User: The target is an MmcQ/YjbR family DNA-binding protein from Bifidobacterium magnum, with this sequence: MQPHFDTVSNMTTHTATRNGIIEYIGEHYSVDPEYLWKKYPDYAVFRHADNRKWFAIVMTVTAQQLHIAPDSIAGESVDIIDVKCDPDVNAALQGQPGFLPGYHMNHKNWITIMLDGRVPDEQIFELIDTSYDLTRR

The starting design is a nanobody: EVQLVESGGGVVQPGGSLRLSCAASGSIFGNRVMAWYRQAPGKQRELVALILNEYLTVSADSVKGRFTISRVNAKDTVYLQMNSLRPEDTALYYCYMKVFVDGDTYEYWGQGTLVTVSS

Modelled complex:
């Protein structure tokens, strides 16, 4: 037992996690998350300050809610982000690992990205940036 | 106005290679997506490959592993490297660009460049 050792985690090597995304959006766009529902206290909504449009929503859901696990073993939590996405890019990404139809959003204009590390961090941040630009009016 | 100019099409034997290029002319301001589409006789136009940036590219399943889309950084020139060509890749290949500016989208199509794969 090594009680005096540094407790630095060596588990994760990716930064596009819930907290990483909150930090990224705060640093790049000066937008803090808003929590709009008492029933869903972890749904973090990011919206433009001027026009109040949503450009990202971070949620914790179950694999069953996403229809990616058998009902008999559903219940495992997974973090996701919804972003607005160009319909052509969205259609091209469907079927690739970690990309799903927009959860509780219009499936043509919104895409769901799993935040479990299967989608590279750079792709997630670029899609957030694109969503921010698409919603700037 | 923005124009897209394709080049690099031609006739090639099966198993051969071609590199298509597309240059955008004019002043372009905003984020953009660039892509290659193709249309074979009697078929619908289909996406071949799409690039948002160096980290986000997509290829159709039918060309995955054989075709690579790329873009020269700081320029609006996109390439499609086509390897291991098959007769079913014969089509008119179109360059496509979509630009996002302050919530608006603008679409641009090239005139197409013909690729024929025949023995």
């Amino acid at each position: 037992m090594q009680p005096h050792f540094d407790t630095v985690s060596n588990m994760t090597t990716h930064t596009a996690t819930r907290n990483g995304i909150i930090e990224y959006i705060g640093e790049h766009y000066s937008v803090d998350p808003e929590y709009l529902w008492k029933k869903y206290p972890d749904y973090a909504v990011f919206r433009h300050a001027d026009n109040r449009k949503w450009f990202a929503i971070v949620m914790t859901v179950t694999a069953q809610q996403l229809h990616i696990a058998p009902d008999s073993i559903a219940g495992e939590s997974v973090d996701i982000i919804d972003v607005k996405c160009d319909p052509d890019v969205n259609a091209a990404l469907q079927g690739q690992p970690g990309f799903l139809p927009g959860y509780h959003m219009n499936h043509k204009n919104w895409i769901t990205i799993m935040l479990d590390g299967r989608v590279p961090d750079e792709q997630i941040f670029e899609l957030i940036d694109t969503s921010y630009d698409l919603t700037r009016r | 106005e923005v124009q897209l100019v394709e080049s690099g099409g031609g006739v090639v034997q099966p198993g051969g290679s071609l590199r298509l290029s597309c240059a955008a002319s004019g002043s372009i301001f905003g984020n953009r997506v660039m892509a290659w589409y193709r249309q074979a006789p009697g078929k619908q136009r289909e996406l071949v490959a799409l690039i948002l940036n160096e980290y986000l590219t997509v290829s159709a399943d039918s060309v995955k592993g054989r075709f690579t889309i790329s873009r020269v950084n700081a320029k609006d020139t996109v390439y499609l490297q086509m390897n291991s060509l098959r007769p079913e890749d014969t089509a008119l290949y179109y360059c496509y660009m979509k630009v996002f500016v302050d919530g608006d989208t603008y679409e641009y199509w090239g005139q197409g460049t013909l690729v024929t794969v025949s023995s």

How does it sit on the target?

Reply: It lies across a largely helical patch with a nonpolar middle and acidic edges. With each chain numbered sequentially, the binder's V33, L50, L56 and V58 cover the target's V89, A92, L93 and L127. In CDR2, N53 hydrogen-bonds to target E126, and in CDR3, K98 forms salt bridges with target D86 and D88. All structures and binding effects here are computed and would need checking by experiment.

User: With that design as the reference, what does F100→H do?

Reply: The modelled interface improves. In CDR3, the phenylalanine rests against target D86 and L134. Histidine keeps both contacts and adds a hydrogen bond to D86, so a polar ring seems to suit this spot between an acid and a leucine. This design becomes the reference.

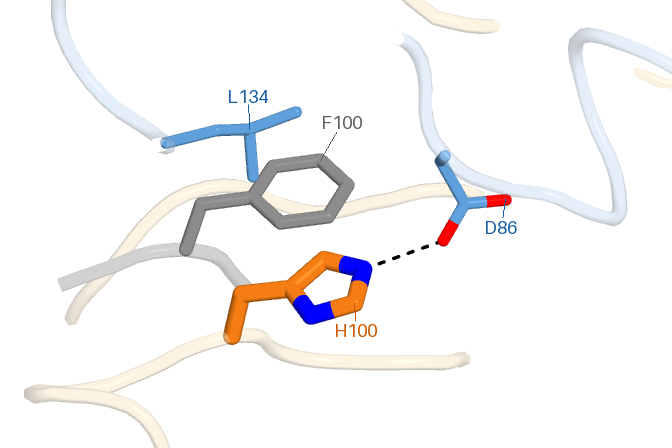
F100→H beside target D86 and L134, with the old side chain gray, the new one orange and target residues blue. The close-ups each come from a single predicted structure, whose polar contacts are dashed; the text counts only contacts that most of the models share.

User: What about L50→S together with Y96→H?

Reply: The modelled interface deteriorates sharply, and neither substitution is kept. In the reference, CDR2's L50 lies against target D88 and V89, while CDR3's Y96 hydrogen-bonds to D88. The new design cannot be placed reliably, so its contacts are unknown. Serine may leave V89 poorly covered, but either change could be responsible.

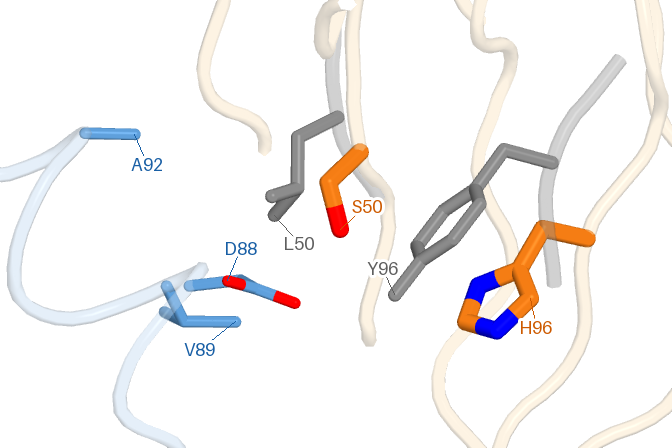
L50→S and Y96→H with target D88, V89 and A92.

User: How does L52→H with V58→N fare?

Reply: There is a large deterioration, so the reference stands. Both positions are in CDR2, where L52 meets target T130 and V58 covers target A92 and L93. No dependable binding arrangement emerges for the pair. Burying polar groups against nonpolar surface is generally costly, which may be the trouble.

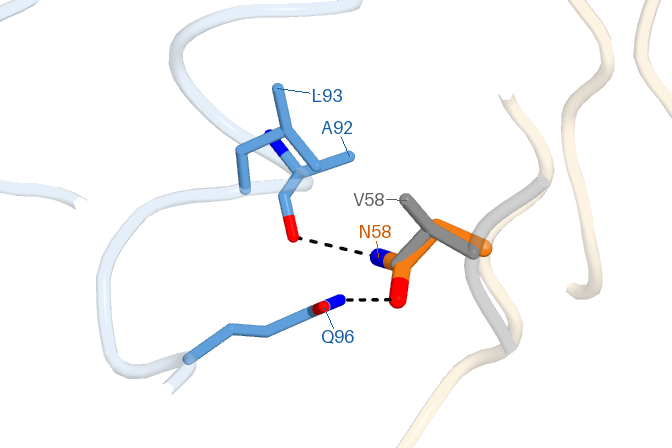
V58→N with target A92, L93 and Q96.

User: And N31→S in CDR1?

Reply: The modelled interface deteriorates, and N31 stays. In the reference, the asparagine only grazes target D133 and L134, and serine is just as marginal against target T130 and D133. Such faint contacts do not explain the loss.

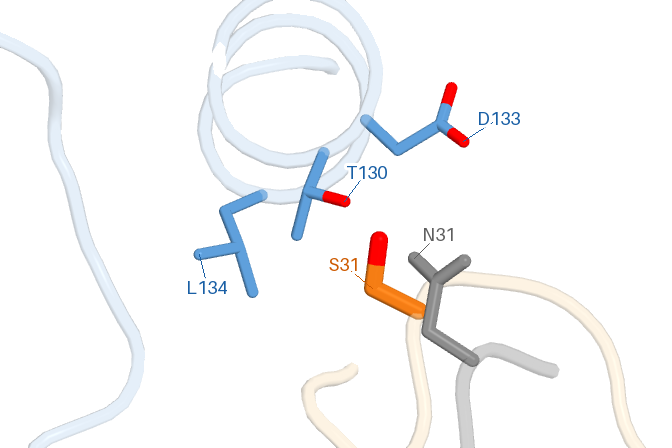
N31→S near target T130, D133 and L134.

User: What happens with N53→L?

Reply: The modelled interface improves greatly. Asparagine touches and hydrogen-bonds to target E126. Leucine lies against both E126 and target T130, and bonds to E126 through the backbone. Nearby, binder E54 gains a backbone hydrogen bond to E126 and binder L52 gains contact with target E126 and L127, although binder Y96 loses its bond to target D88.

Leucine may suit the carbon portions of the glutamate and threonine while the loop's backbone satisfies the acid. It joins H100 in the reference.

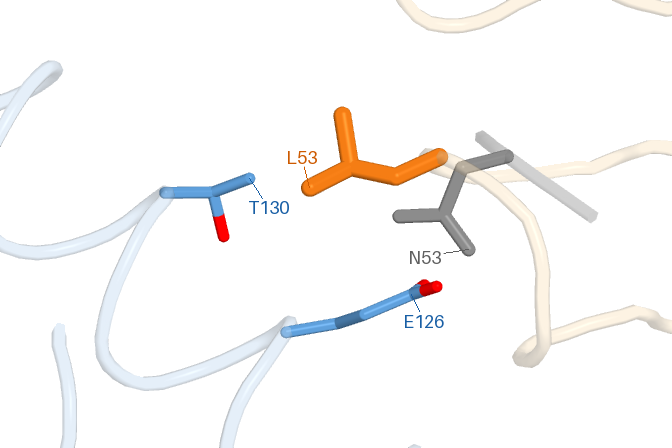
N53→L with target E126 and T130.

User: What does L56→F do in the same loop?

Reply: It brings a severe deterioration and is dropped. Leucine sits among target L93, Q123 and L127, with a backbone hydrogen bond to target E126. With phenylalanine, the nanobody's position becomes uncertain. The ring is hydrophobic too, so its size or shape is the likelier problem.

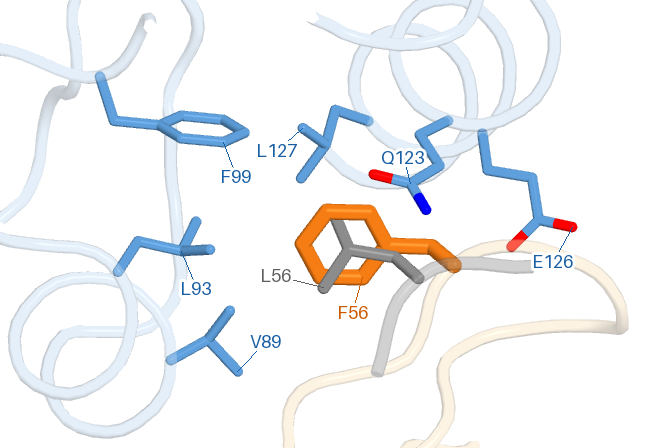
L56→F among target L93, Q123, E126, L127 and their neighbors.

User: How about H100→K?

Reply: The modelled interface deteriorates, so histidine remains. Lysine still reaches target L134, but it loses the hydrogen bond to target D86 and brings its positive charge near target K84. Elsewhere, binder V33 gains contact with D86 and binder D102 loses contact with target R137. The missing bond and the repulsion plausibly outweigh any attraction to the nearby acid.

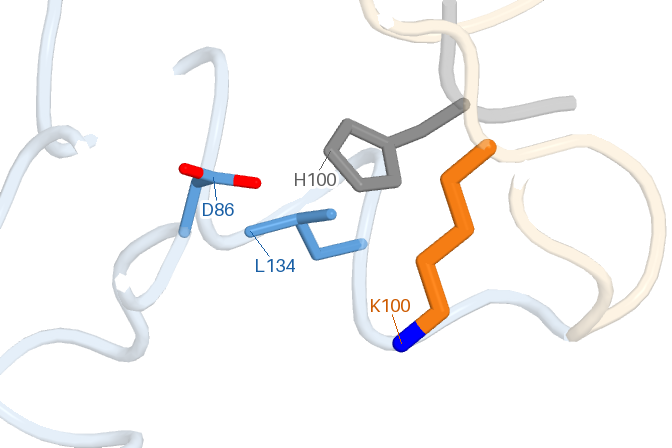
H100→K with target D86 and L134.

User: What comes of combining V33→G and L56→I?

Reply: This design deteriorates at the modelled interface and is set aside. In CDR1, V33 touches target V89, whereas glycine makes no lasting contact. I56 retains leucine's partners and also leans on target E126. Binder Y55 gains contact with target Q123, while binder L52 loses target L127. Uncovering V89 is a reasonable suspect, though isoleucine's different branching could matter too.

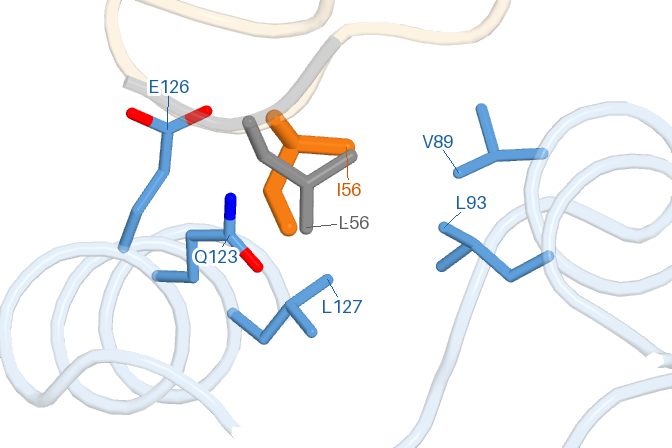
L56→I with target V89, L93, Q123, E126 and L127.

User: And L52→I with Y96→L?

Reply: The modelled interface deteriorates markedly, leaving the reference unchanged. L52 spans target E126, L127 and T130, but isoleucine meets target V89 instead. L96 lacks even tyrosine's light touch on target D88. Binder L53 also loses its backbone bond to E126 and its contact with T130. New CDR3 contacts with target D86 and R136 apparently cannot offset the disturbance in CDR2, though neither substitution is tested alone.

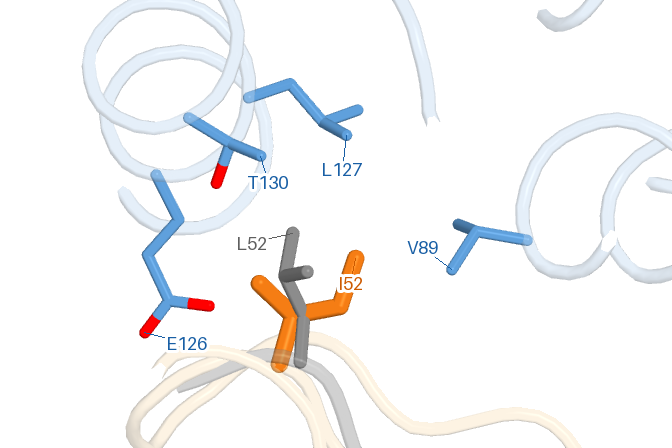
L52→I with target V89, E126, L127 and T130.

User: What if L52→H is paired with E54→Y?

Reply: A large deterioration follows, and both are discarded. Histidine keeps leucine's contact with target E126 and L127, reaches target V89, and hydrogen-bonds to target E126 and T130. Y54 preserves the backbone bond that E54 makes to E126. However, binder L53 again loses its own bond to E126 and its contact with T130. The added hydrogen bonds may come at the expense of how the loop sits, but the cause cannot be assigned to one substitution.

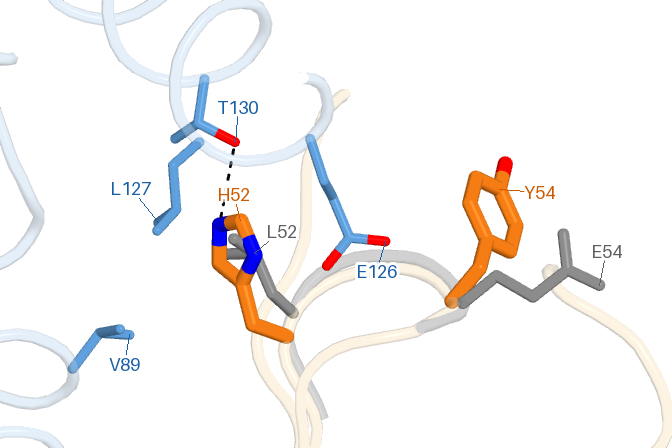
L52→H and E54→Y with target V89, E126, L127 and T130.

User: How does L56→Y compare with the reference?

Reply: The modelled interface deteriorates steeply, so L56 stays. Leucine's fit among target L93, Q123 and L127 gives way to a complex too uncertain to interpret. Together with the phenylalanine result, this suggests that the recess has little room for an aromatic ring.

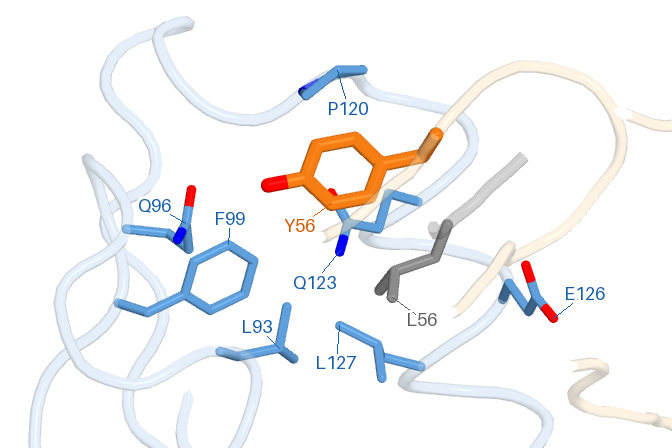
L56→Y among target L93, Q96, Q123, L127 and their neighbors.

User: What does L53→S give?

Reply: The modelled interface deteriorates, and leucine is retained. Serine hydrogen-bonds to target E126 but gives up leucine's packing against E126 and target T130. Binder L52 loses target L127 and T130, and binder E54 loses its backbone bond, though binder L50 gains contact with target D88. A small polar side chain seems to support this loop less well.

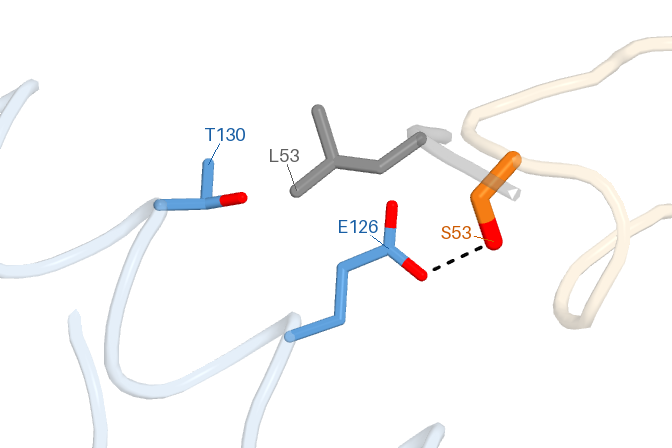
L53→S with target E126 and T130.

User: And L53→V?

Reply: The modelled interface is essentially unchanged, and the reference keeps leucine. Valine still rests on target E126, without the backbone bond or the contact with target T130. Those two interactions may therefore matter less than having a compact nonpolar side chain here.

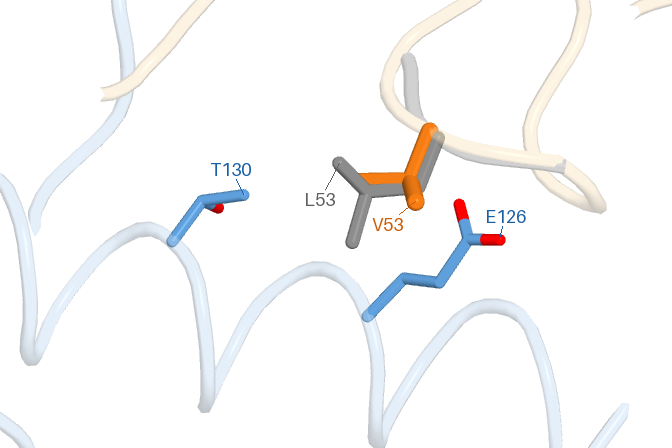
L53→V with target E126 and T130.

User: What about N31→L together with L50→I?

Reply: The modelled interface improves. Position 31 trades the hydrogen bond it makes to target D133 in the current reference for packing against target T130 and L134. I50 keeps leucine's contact with target V89 and adds target D88, while binder V33 picks up target D86. Broader packing probably helps, though the share of each substitution is unknown. Both enter the reference.

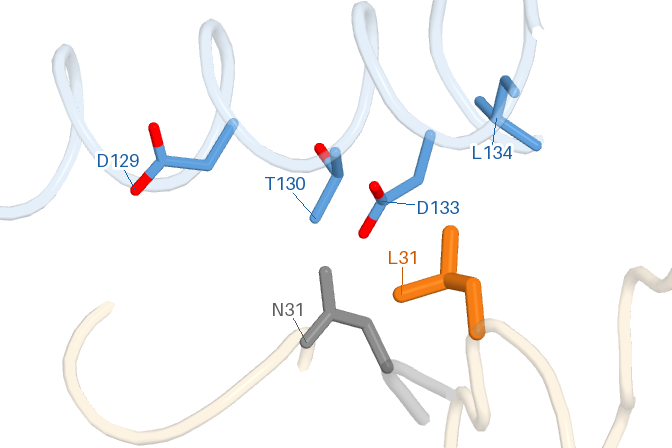
N31→L with target D129, T130, D133 and L134.

User: What is the effect of L53→Y?

Reply: The modelled interface deteriorates, so the substitution is not kept. Tyrosine preserves leucine's backbone bond to target E126 and its packing against target E126 and T130, and adds a hydrogen bond to target D133. These contacts do not account for the decline, although the larger ring may be harder to accommodate.

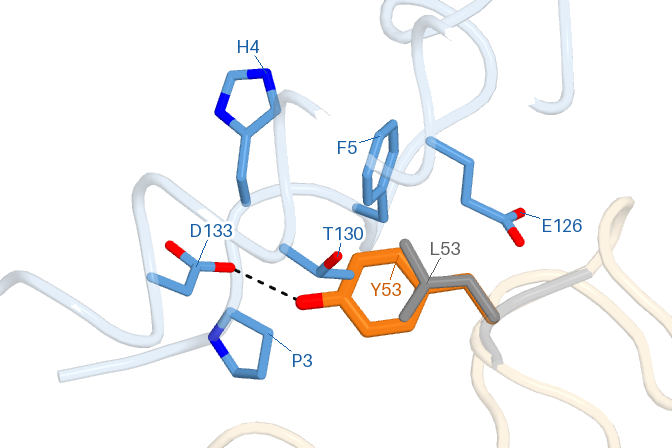
L53→Y, with the old binder laid onto the new pose, near target P3, H4, F5, E126, T130 and D133.

User: Which design is best overall, and what does this target want from a binder?

Reply: The best carries N31→L, L50→I, N53→L and F100→H, and its modelled interface is greatly improved over the start, with a confidently predicted arrangement. Its sequence is: EVQLVESGGGVVQPGGSLRLSCAASGSIFGLRVMAWYRQAPGKQRELVAIILLEYLTVSADSVKGRFTISRVNAKDTVYLQMNSLRPEDTALYYCYMKVHVDGDTYEYWGQGTLVTVSS

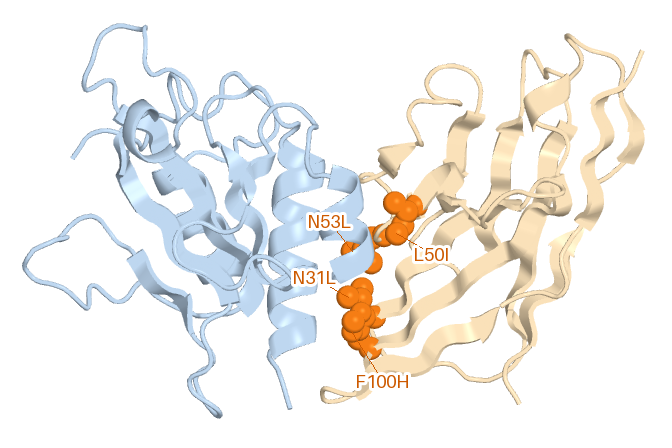
The whole final complex, with the target pale blue, the binder pale orange and side chains that differ from the start as orange spheres.

The predictions favor branched aliphatic side chains across the helical patch. Binder V33, I50 and V58 cover target V89, A92 and L93, while binder L31, L52, L53 and L56 follow the target helix from Q123 to L134. Leucine or valine suits position 53, and leucine fares best of the residues tried at 56. The acidic edges take polar partners: the backbone of binder residues 53 to 56 for target E126, and binder Y96, K98 and H100 for target D86 and D88.

The predictions disfavor aromatic rings at binder position 56, tyrosine or small polar residues at 53, serine at 31 and lysine at 100. They also support keeping V33, L52, V58 and Y96, though that evidence comes only from paired substitutions. An extra hydrogen bond does not reliably improve predicted binding, particularly when CDR2 loses its existing fit.